# Substitutions in a minibinder against a Lactobacillales FMN reductase

Target, FMN reductase (NADPH) from Lactobacillales: MTKVTLIAGANSLTSRLNGLVEYTQQILIDHQIQTQVIQVHMLPAESLLTADISDLRLQAVTQQVLSSDGVLVFTPIYKGSFSGILKTYLDLLPQKALSDKVVYALGFGGSKHHLLALQYALEPVLKELGTEDLLQSTFVTQDQVIKNDRNFTVDEDAKKRINHQLDQFTRRLAHEQKEIKLWEKIV

Starting design, a 66-residue minibinder: SAEEAARRFREASRAYVEAAQREGIPIQPSSVRKLIAIGLRGVPDDVRRELSREFRARMADVIRRQ

Predicted starting complex, target first:
Amino acid sequence: MTKVTLIAGANSLTSRLNGLVEYTQQILIDHQIQTQVIQVHMLPAESLLTADISDLRLQAVTQQVLSSDGVLVFTPIYKGSFSGILKTYLDLLPQKALSDKVVYALGFGGSKHHLLALQYALEPVLKELGTEDLLQSTFVTQDQVIKNDRNFTVDEDAKKRINHQLDQFTRRLAHEQKEIKLWEKIV
Amino acid sequence: SAEEAARRFREASRAYVEAAQREGIPIQPSSVRKLIAIGLRGVPDDVRRELSREFRARMADVIRRQ
Repeated sequence: MTKVTLIAGANSLTSRLNGLVEYTQQILIDHQIQTQVIQVHMLPAESLLTADISDLRLQAVTQQVLSSDGVLVFTPIYKGSFSGILKTYLDLLPQKALSDKVVYALGFGGSKHHLLALQYALEPVLKELGTEDLLQSTFVTQDQVIKNDRNFTVDEDAKKRINHQLDQFTRRLAHEQKEIKLWEKIV
Repeated sequence: SAEEAARRFREASRAYVEAAQREGIPIQPSSVRKLIAIGLRGVPDDVRRELSREFRARMADVIRRQ
């Protein structure tokens, strides 16, 4: 069964970034994809800051990443770049942890010009982690996600752009599963 | 042995290309790295790098002809 890990780089569950996490997760579930969400801010802070990779909680979430066929990465834009807590977690991943994975990044912030932060700051890190299958990132402005009392509402224009990338993402994973099954029959 | 692992991987690679052509399943560029990861699991780095380079070159040729 195809598995995707969603890595959420916001600093709280009330961040409107989580509207994008929830929206994308539902689409993946509708495609019969097993999903897991890593909320980086909920990981053990001392172990993150000291790079204590022996912490079993960090090992468990890292195994979720390593066993996934695809990875979605979500970040707010802080100070013109992706979030520091996201970088702190990404630094703990093994070398080339993303080398066999389809990757798609989504950013959230106040200005469309911050797409450059995804392209020039985050995407190089994801490529350094080994992915050669990195989809074009999507940037969503803050006014395109509304927090209601119990949920988030994503703007239709943002949905359209996300749906386009997720269609490509899910198609690559589905085709990859066909190729893997064929390979396994031969072995 | 490293020699046996290389032989098995090369045989699987040839059989895979033939089966993909027979079944009409185009080889996707993004899948090549995944197949390397599966086929070379546990293989030492020096042998793995050589086989990976060889496989990617072969798959690029196959994909171009599709």

The site follows a helix near the target's C-terminus, from a polar stretch (R172, H175, E176, K178, E179) to a largely hydrophobic one (I180, L182, W183, I186). Nearby target loops contribute the acidic D69, D100, E132 and D133. In the starting design, binder F9, A12 and Y16 of helix 1, L35 of helix 2 and F55 of helix 3 surround target W183, while the beginning of helix 2 faces the acidic loops.

All structures and binding outcomes here are computed predictions, not experimental measurements. Each mutant is made from, and compared with, the best design so far, called the working design.

## 1. Y16F and Q28K

In short, Y16F with Q28K is predicted to bind better. Removing the hydroxyl from binder position 16 costs a hydrogen bond to target E179, but the ring still rests on target L182, W183 and I186, which plausibly suit a nonpolar side chain. In the binder loop, K28 gives up glutamine's hydrogen bond to the target R172 backbone and lies along target H175 and E179. Their separate contributions are unknown, and both enter the working design.

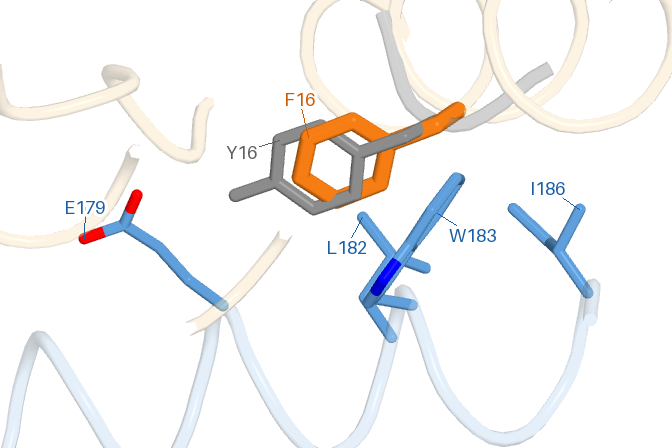
Y16F beside target E179, L182, W183 and I186, with the old side chain gray, the new one orange and target residues blue. Throughout, dashed lines are the polar contacts of just the one model drawn; some don't hold up in repeat predictions, and the text doesn't count them.

## 2. P26R and P29R

With P26R and P29R, predicted affinity improves over the working design. Binder loop position 26 keeps its backbone hydrogen bond to target H175 but loses the proline's packing there. Position 29, in helix 2, only grazes target E132 before and after. The contacts do not readily explain the gain, although added positive charge may complement the acidic site. Both substitutions are carried forward.

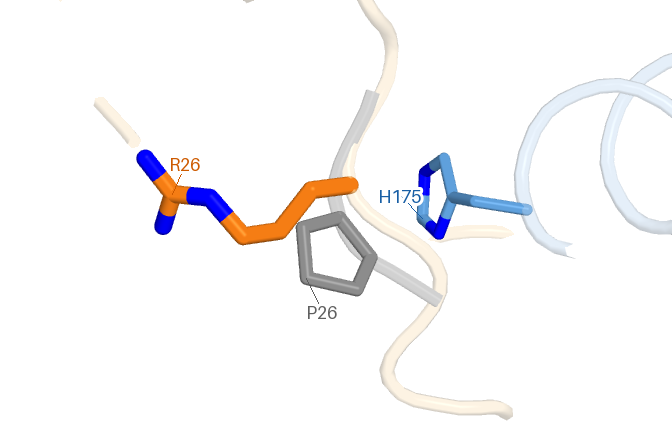
P26R beside target H175.

## 3. F9L

The modelled affinity of F9L shows no real departure from the working design. Leucine in binder helix 1 meets target W183 as phenylalanine does, suggesting that this contact does not require an aromatic ring. The working design keeps F9.

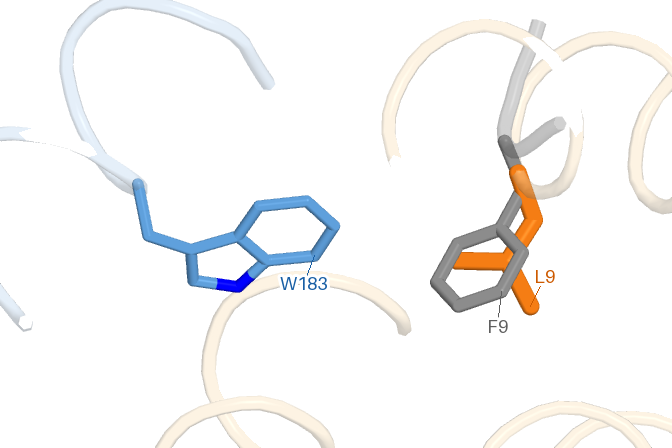
F9L beside target W183.

## 4. K28R and L35F

The expected effect of K28R with L35F on binding is neutral. Binder R28 preserves the lysine's contacts and adds a salt bridge to target D133. Binder F35 retains leucine's contacts with target I180 and W183 and also reaches target E179. These additions bring no evident benefit, and neither substitution is kept.

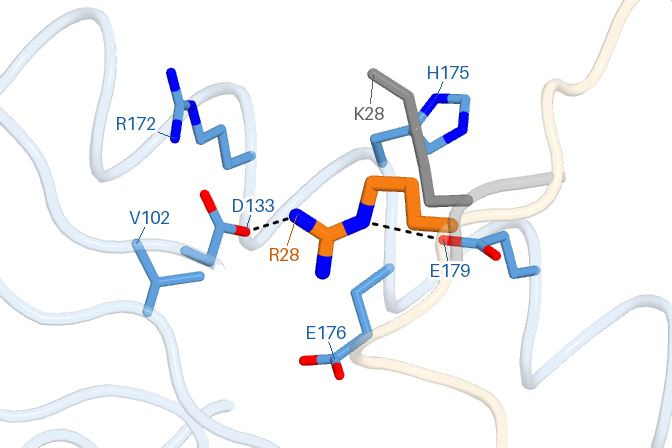
K28R among target D133, R172, H175, E176 and E179.

## 5. F9S and I25H

In brief, the prediction for F9S with I25H is essentially unchanged binding. The small, polar serine at binder position 9 loses steady contact with target W183. In the loop, where I25 touches only target E179, histidine hydrogen-bonds to that residue and also lies against target H175 and K178. A loss and a gain may cancel, or both may matter little. The working design stands.

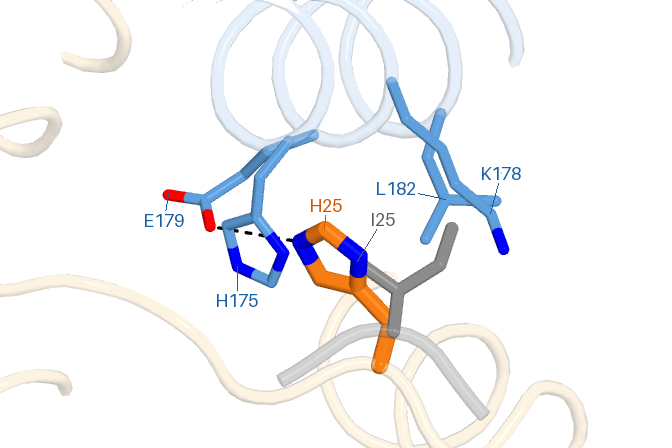
I25H beside target H175, K178, E179 and L182.

## 6. L35F

With L35F alone, the working design's predicted affinity is retained. The ring again adds target E179 to the contacts with target I180 and W183, so this helix 2 position appears to have room for a larger hydrophobe. Binder K28 forms a salt bridge with target D133 here, showing that this pairing does not require the arginine of mutant 4. L35 stays.

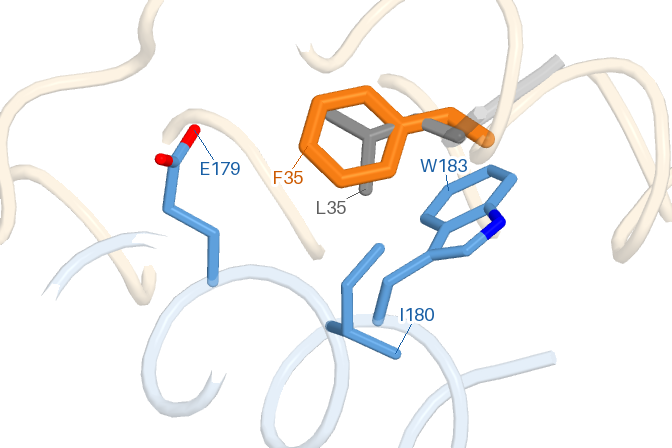
L35F beside target E179, I180 and W183.

## 7. I25Q and S31Y

The computed affinity of I25Q with S31Y shows a steep decline from the working design. Binder Q25 only brushes target E179, on which isoleucine rests. In helix 2, Y31 leans on target E176 and E179 but lacks serine's hydrogen bond to the latter. Binder K28 also loses its backbone hydrogen bond and packing with that glutamate. The bulky tyrosine may disrupt this polar network, though its effect is not isolated. Both are discarded.

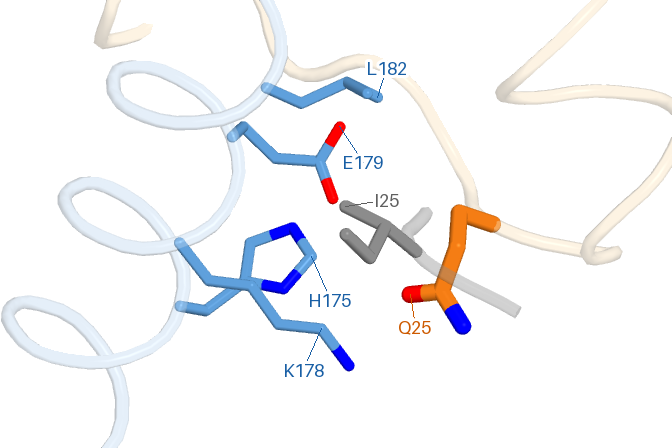
I25Q beside target H175, K178, E179 and L182.

## 8. K34V and F55Y

The predicted effect of K34V with F55Y on binding is strongly negative. Binder K34, in helix 2, forms salt bridges with target D69 and E176 and a hydrogen bond to the target D100 backbone. Short, uncharged valine makes none of these and simply sits against target D100 and I180. Binder Y55 still contacts target W183, so losing the lysine is the likelier cause, although the new hydroxyl may contribute. Neither is adopted.

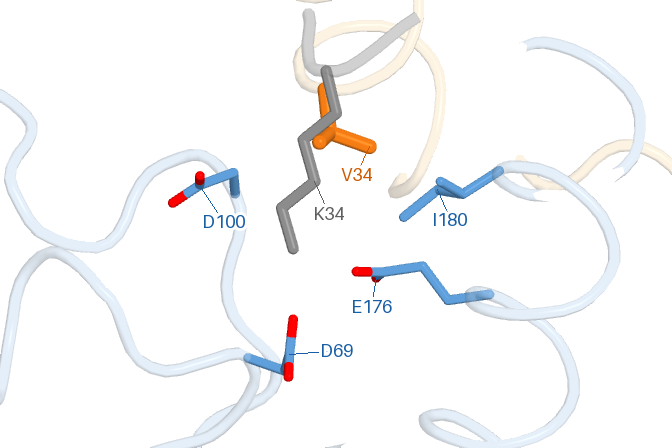
K34V among target D69, D100, E176 and I180.

## 9. L35I and G39A

Put briefly, L35I with G39A is expected to bind much worse. Binder I35 still touches target W183 but loses the backbone hydrogen bond to it, along with the contact with target I180. A turn further along helix 2, A39 puts a methyl group against target W183, which glycine scarcely reaches. Either β-branching or the extra methyl could keep the helix from seating closely. L35 and G39 remain.

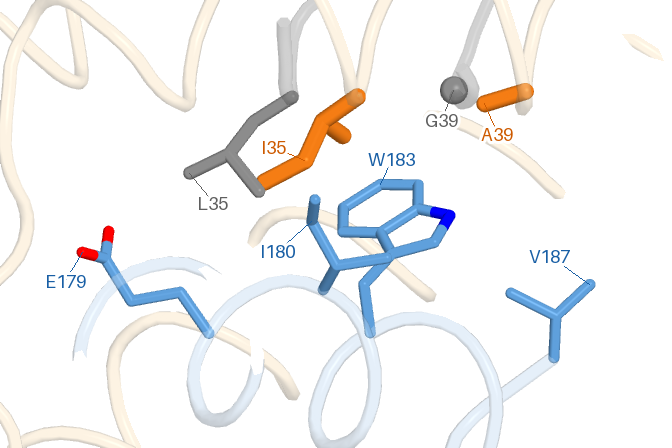
L35I and G39A beside target E179, I180, W183 and V187.

## 10. S13F and L35Y

With S13F and L35Y, modelled affinity is greatly diminished versus the working design. In binder helix 1, F13 presses on target W183, where serine makes only marginal contact. Binder Y35 keeps leucine's contacts and hydrogen-bonds to target E179. Meanwhile, binder F55 loses contact with target W183, suggesting that the new rings crowd the space around the tryptophan. The pair is dropped.

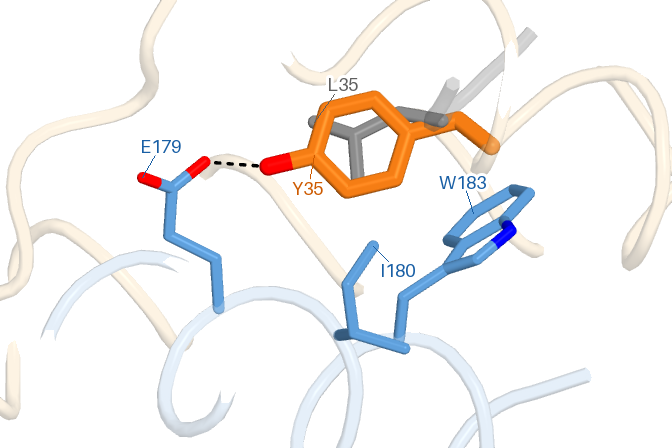
L35Y beside target E179, I180 and W183.

## 11. I27Y and K34Y

The predicted affinity of I27Y with K34Y falls far below that of the working design. Beforehand, binder I27 in the loop hardly meets target E179, while binder K34 pairs with target D69 and E176. The mutant cannot be placed reliably on the target, so its contacts are unknown. Loss of the lysine's charge would fit both this result and mutant 8, but Y27 may also be responsible. Neither is retained.

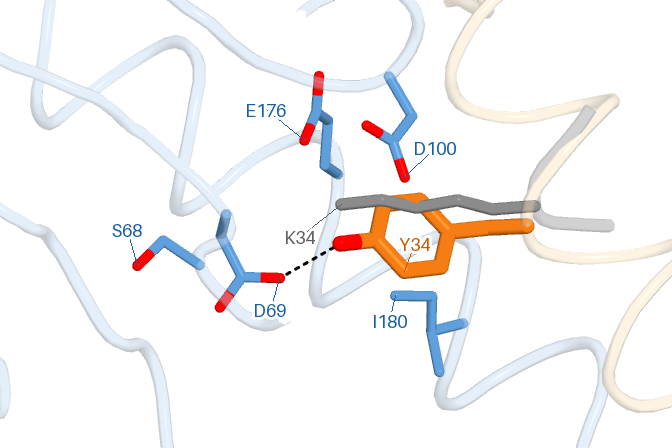
K34Y with target D69, D100, E176 and I180.

## 12. L35Y and I38Y

The computed effect of L35Y with I38Y on binding is sharply negative. Binder Y35 again adds a hydrogen bond to target E179, while position 38 in helix 2 leaves target W183 for target E184 and V187. Poorer enclosure of the tryptophan may explain the decline. Because phenylalanine is tolerated at position 35, the tyrosine hydroxyl is also suspect, but L35Y is not tested alone in either mutant. The working design is unchanged.

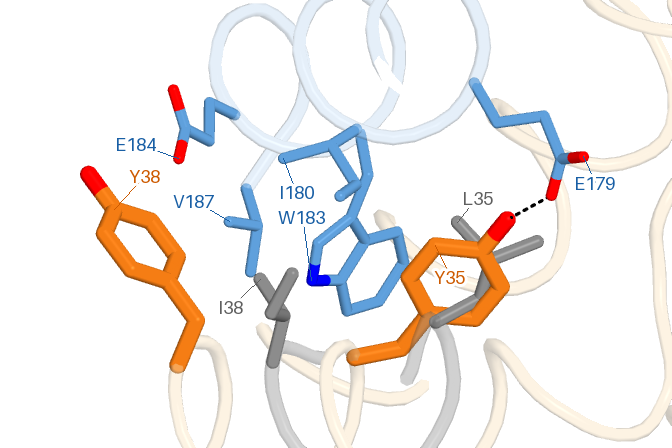
L35Y and I38Y beside target E179, I180, W183, E184 and V187.

## 13. S30R

In short, S30R is predicted to bind better. Serine, near the start of binder helix 2, barely reaches target D100 and D133. Arginine lies against both and against target V102, forms salt bridges with target D133 and E176, and hydrogen-bonds to the target R172 backbone. Its length and charge appear well matched to this acidic patch, even though binder K34 no longer rests on target D100. S30R joins the working design.

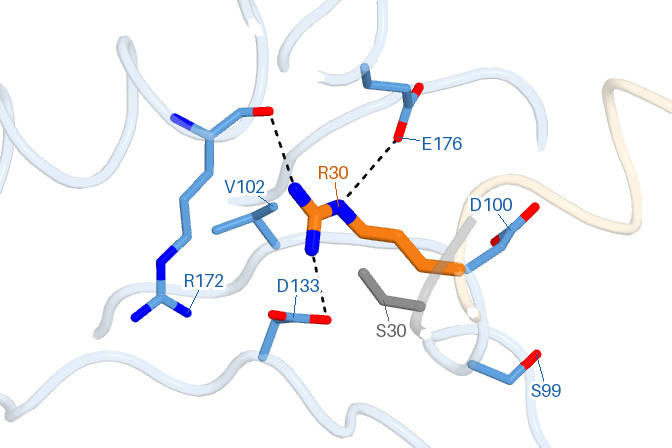
S30R among target D100, V102, D133, R172 and E176.

## 14. F55I

With F55I, expected affinity is diminished versus the working design. Phenylalanine reaches from binder helix 3 to target W183, whereas the shorter isoleucine makes no lasting contact with the target. Binder I25 also loses its contact with target E179. Position 55 therefore seems to need reach as well as hydrophobicity, and F55 is kept.

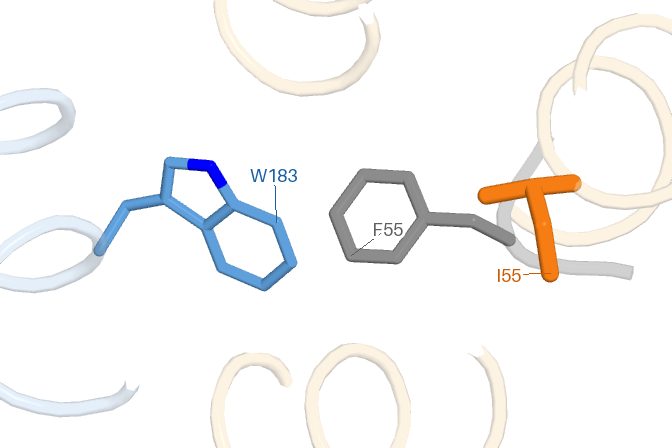
F55I beside target W183.

## 15. A12I and R26I

The modelled affinity of A12I with R26I shows a large decline from the working design. In helix 1, binder I12 extends alanine's contact with target W183 to target I186 and V187. However, binder L35 loses its contact with target I180 and its backbone hydrogen bond to target W183, as though the added bulk displaces helix 2. Binder I26 keeps the backbone hydrogen bond to target H175 but removes a positive charge, which may also matter. Neither is carried forward.

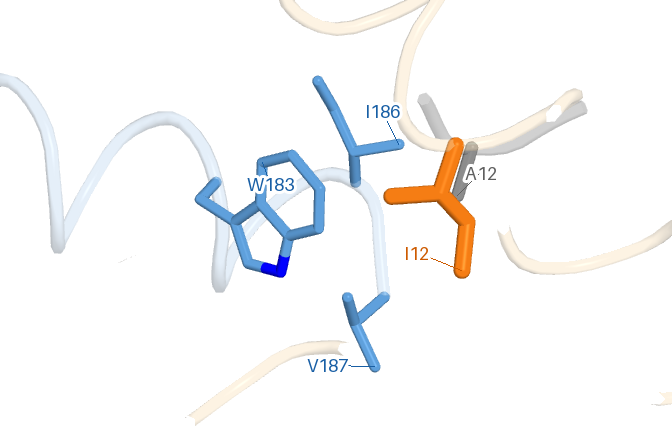
A12I beside target W183, I186 and V187.

## Final design

The best design overall is mutant 13, which carries Y16F, P26R, Q28K, P29R and S30R. It is predicted to bind far better than the starting design, and its interface is modelled with confidence.

Final sequence: SAEEAARRFREASRAFVEAAQREGIRIKRRSVRKLIAIGLRGVPDDVRRELSREFRARMADVIRRQ

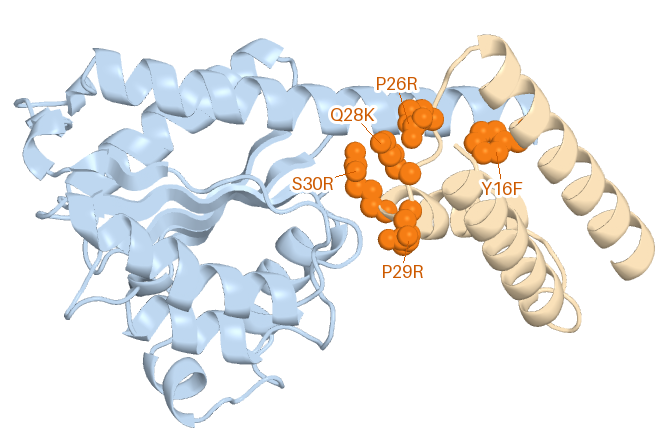
The final complex, with the target pale blue, the binder pale orange and the side chains that differ from the start as orange spheres.

## What the target wants from a binder

The predictions favor long, positively charged side chains facing the acidic patch. Binder R30, paired with target D133 and E176, is the only gain traced to a single substitution. Binder K34 engages target D69 and E176, and both double mutants lacking it fare much worse. Arginines at binder positions 26 and 29 help as a pair, with R29 reaching target E132 in the final complex.

Around target W183, the predictions favor a close hydrophobic enclosure of binder F9, A12, F16, L35, I38 and F55. Position 9 accepts leucine and position 35 phenylalanine, while position 55 prefers phenylalanine to isoleucine. Between the two regions, the small binder S31 and the loop backbone at positions 26 and 28 supply hydrogen bonds to the target's H175 and E179 stretch.

The predictions argue against replacing binder K34, adding bulk at binder positions 12, 13, 31, 38 or 39, and placing isoleucine or tyrosine at position 35, although each of these cautions rests on paired substitutions. New contacts made by larger side chains around target W183 do not appear to compensate for disturbing the existing ones.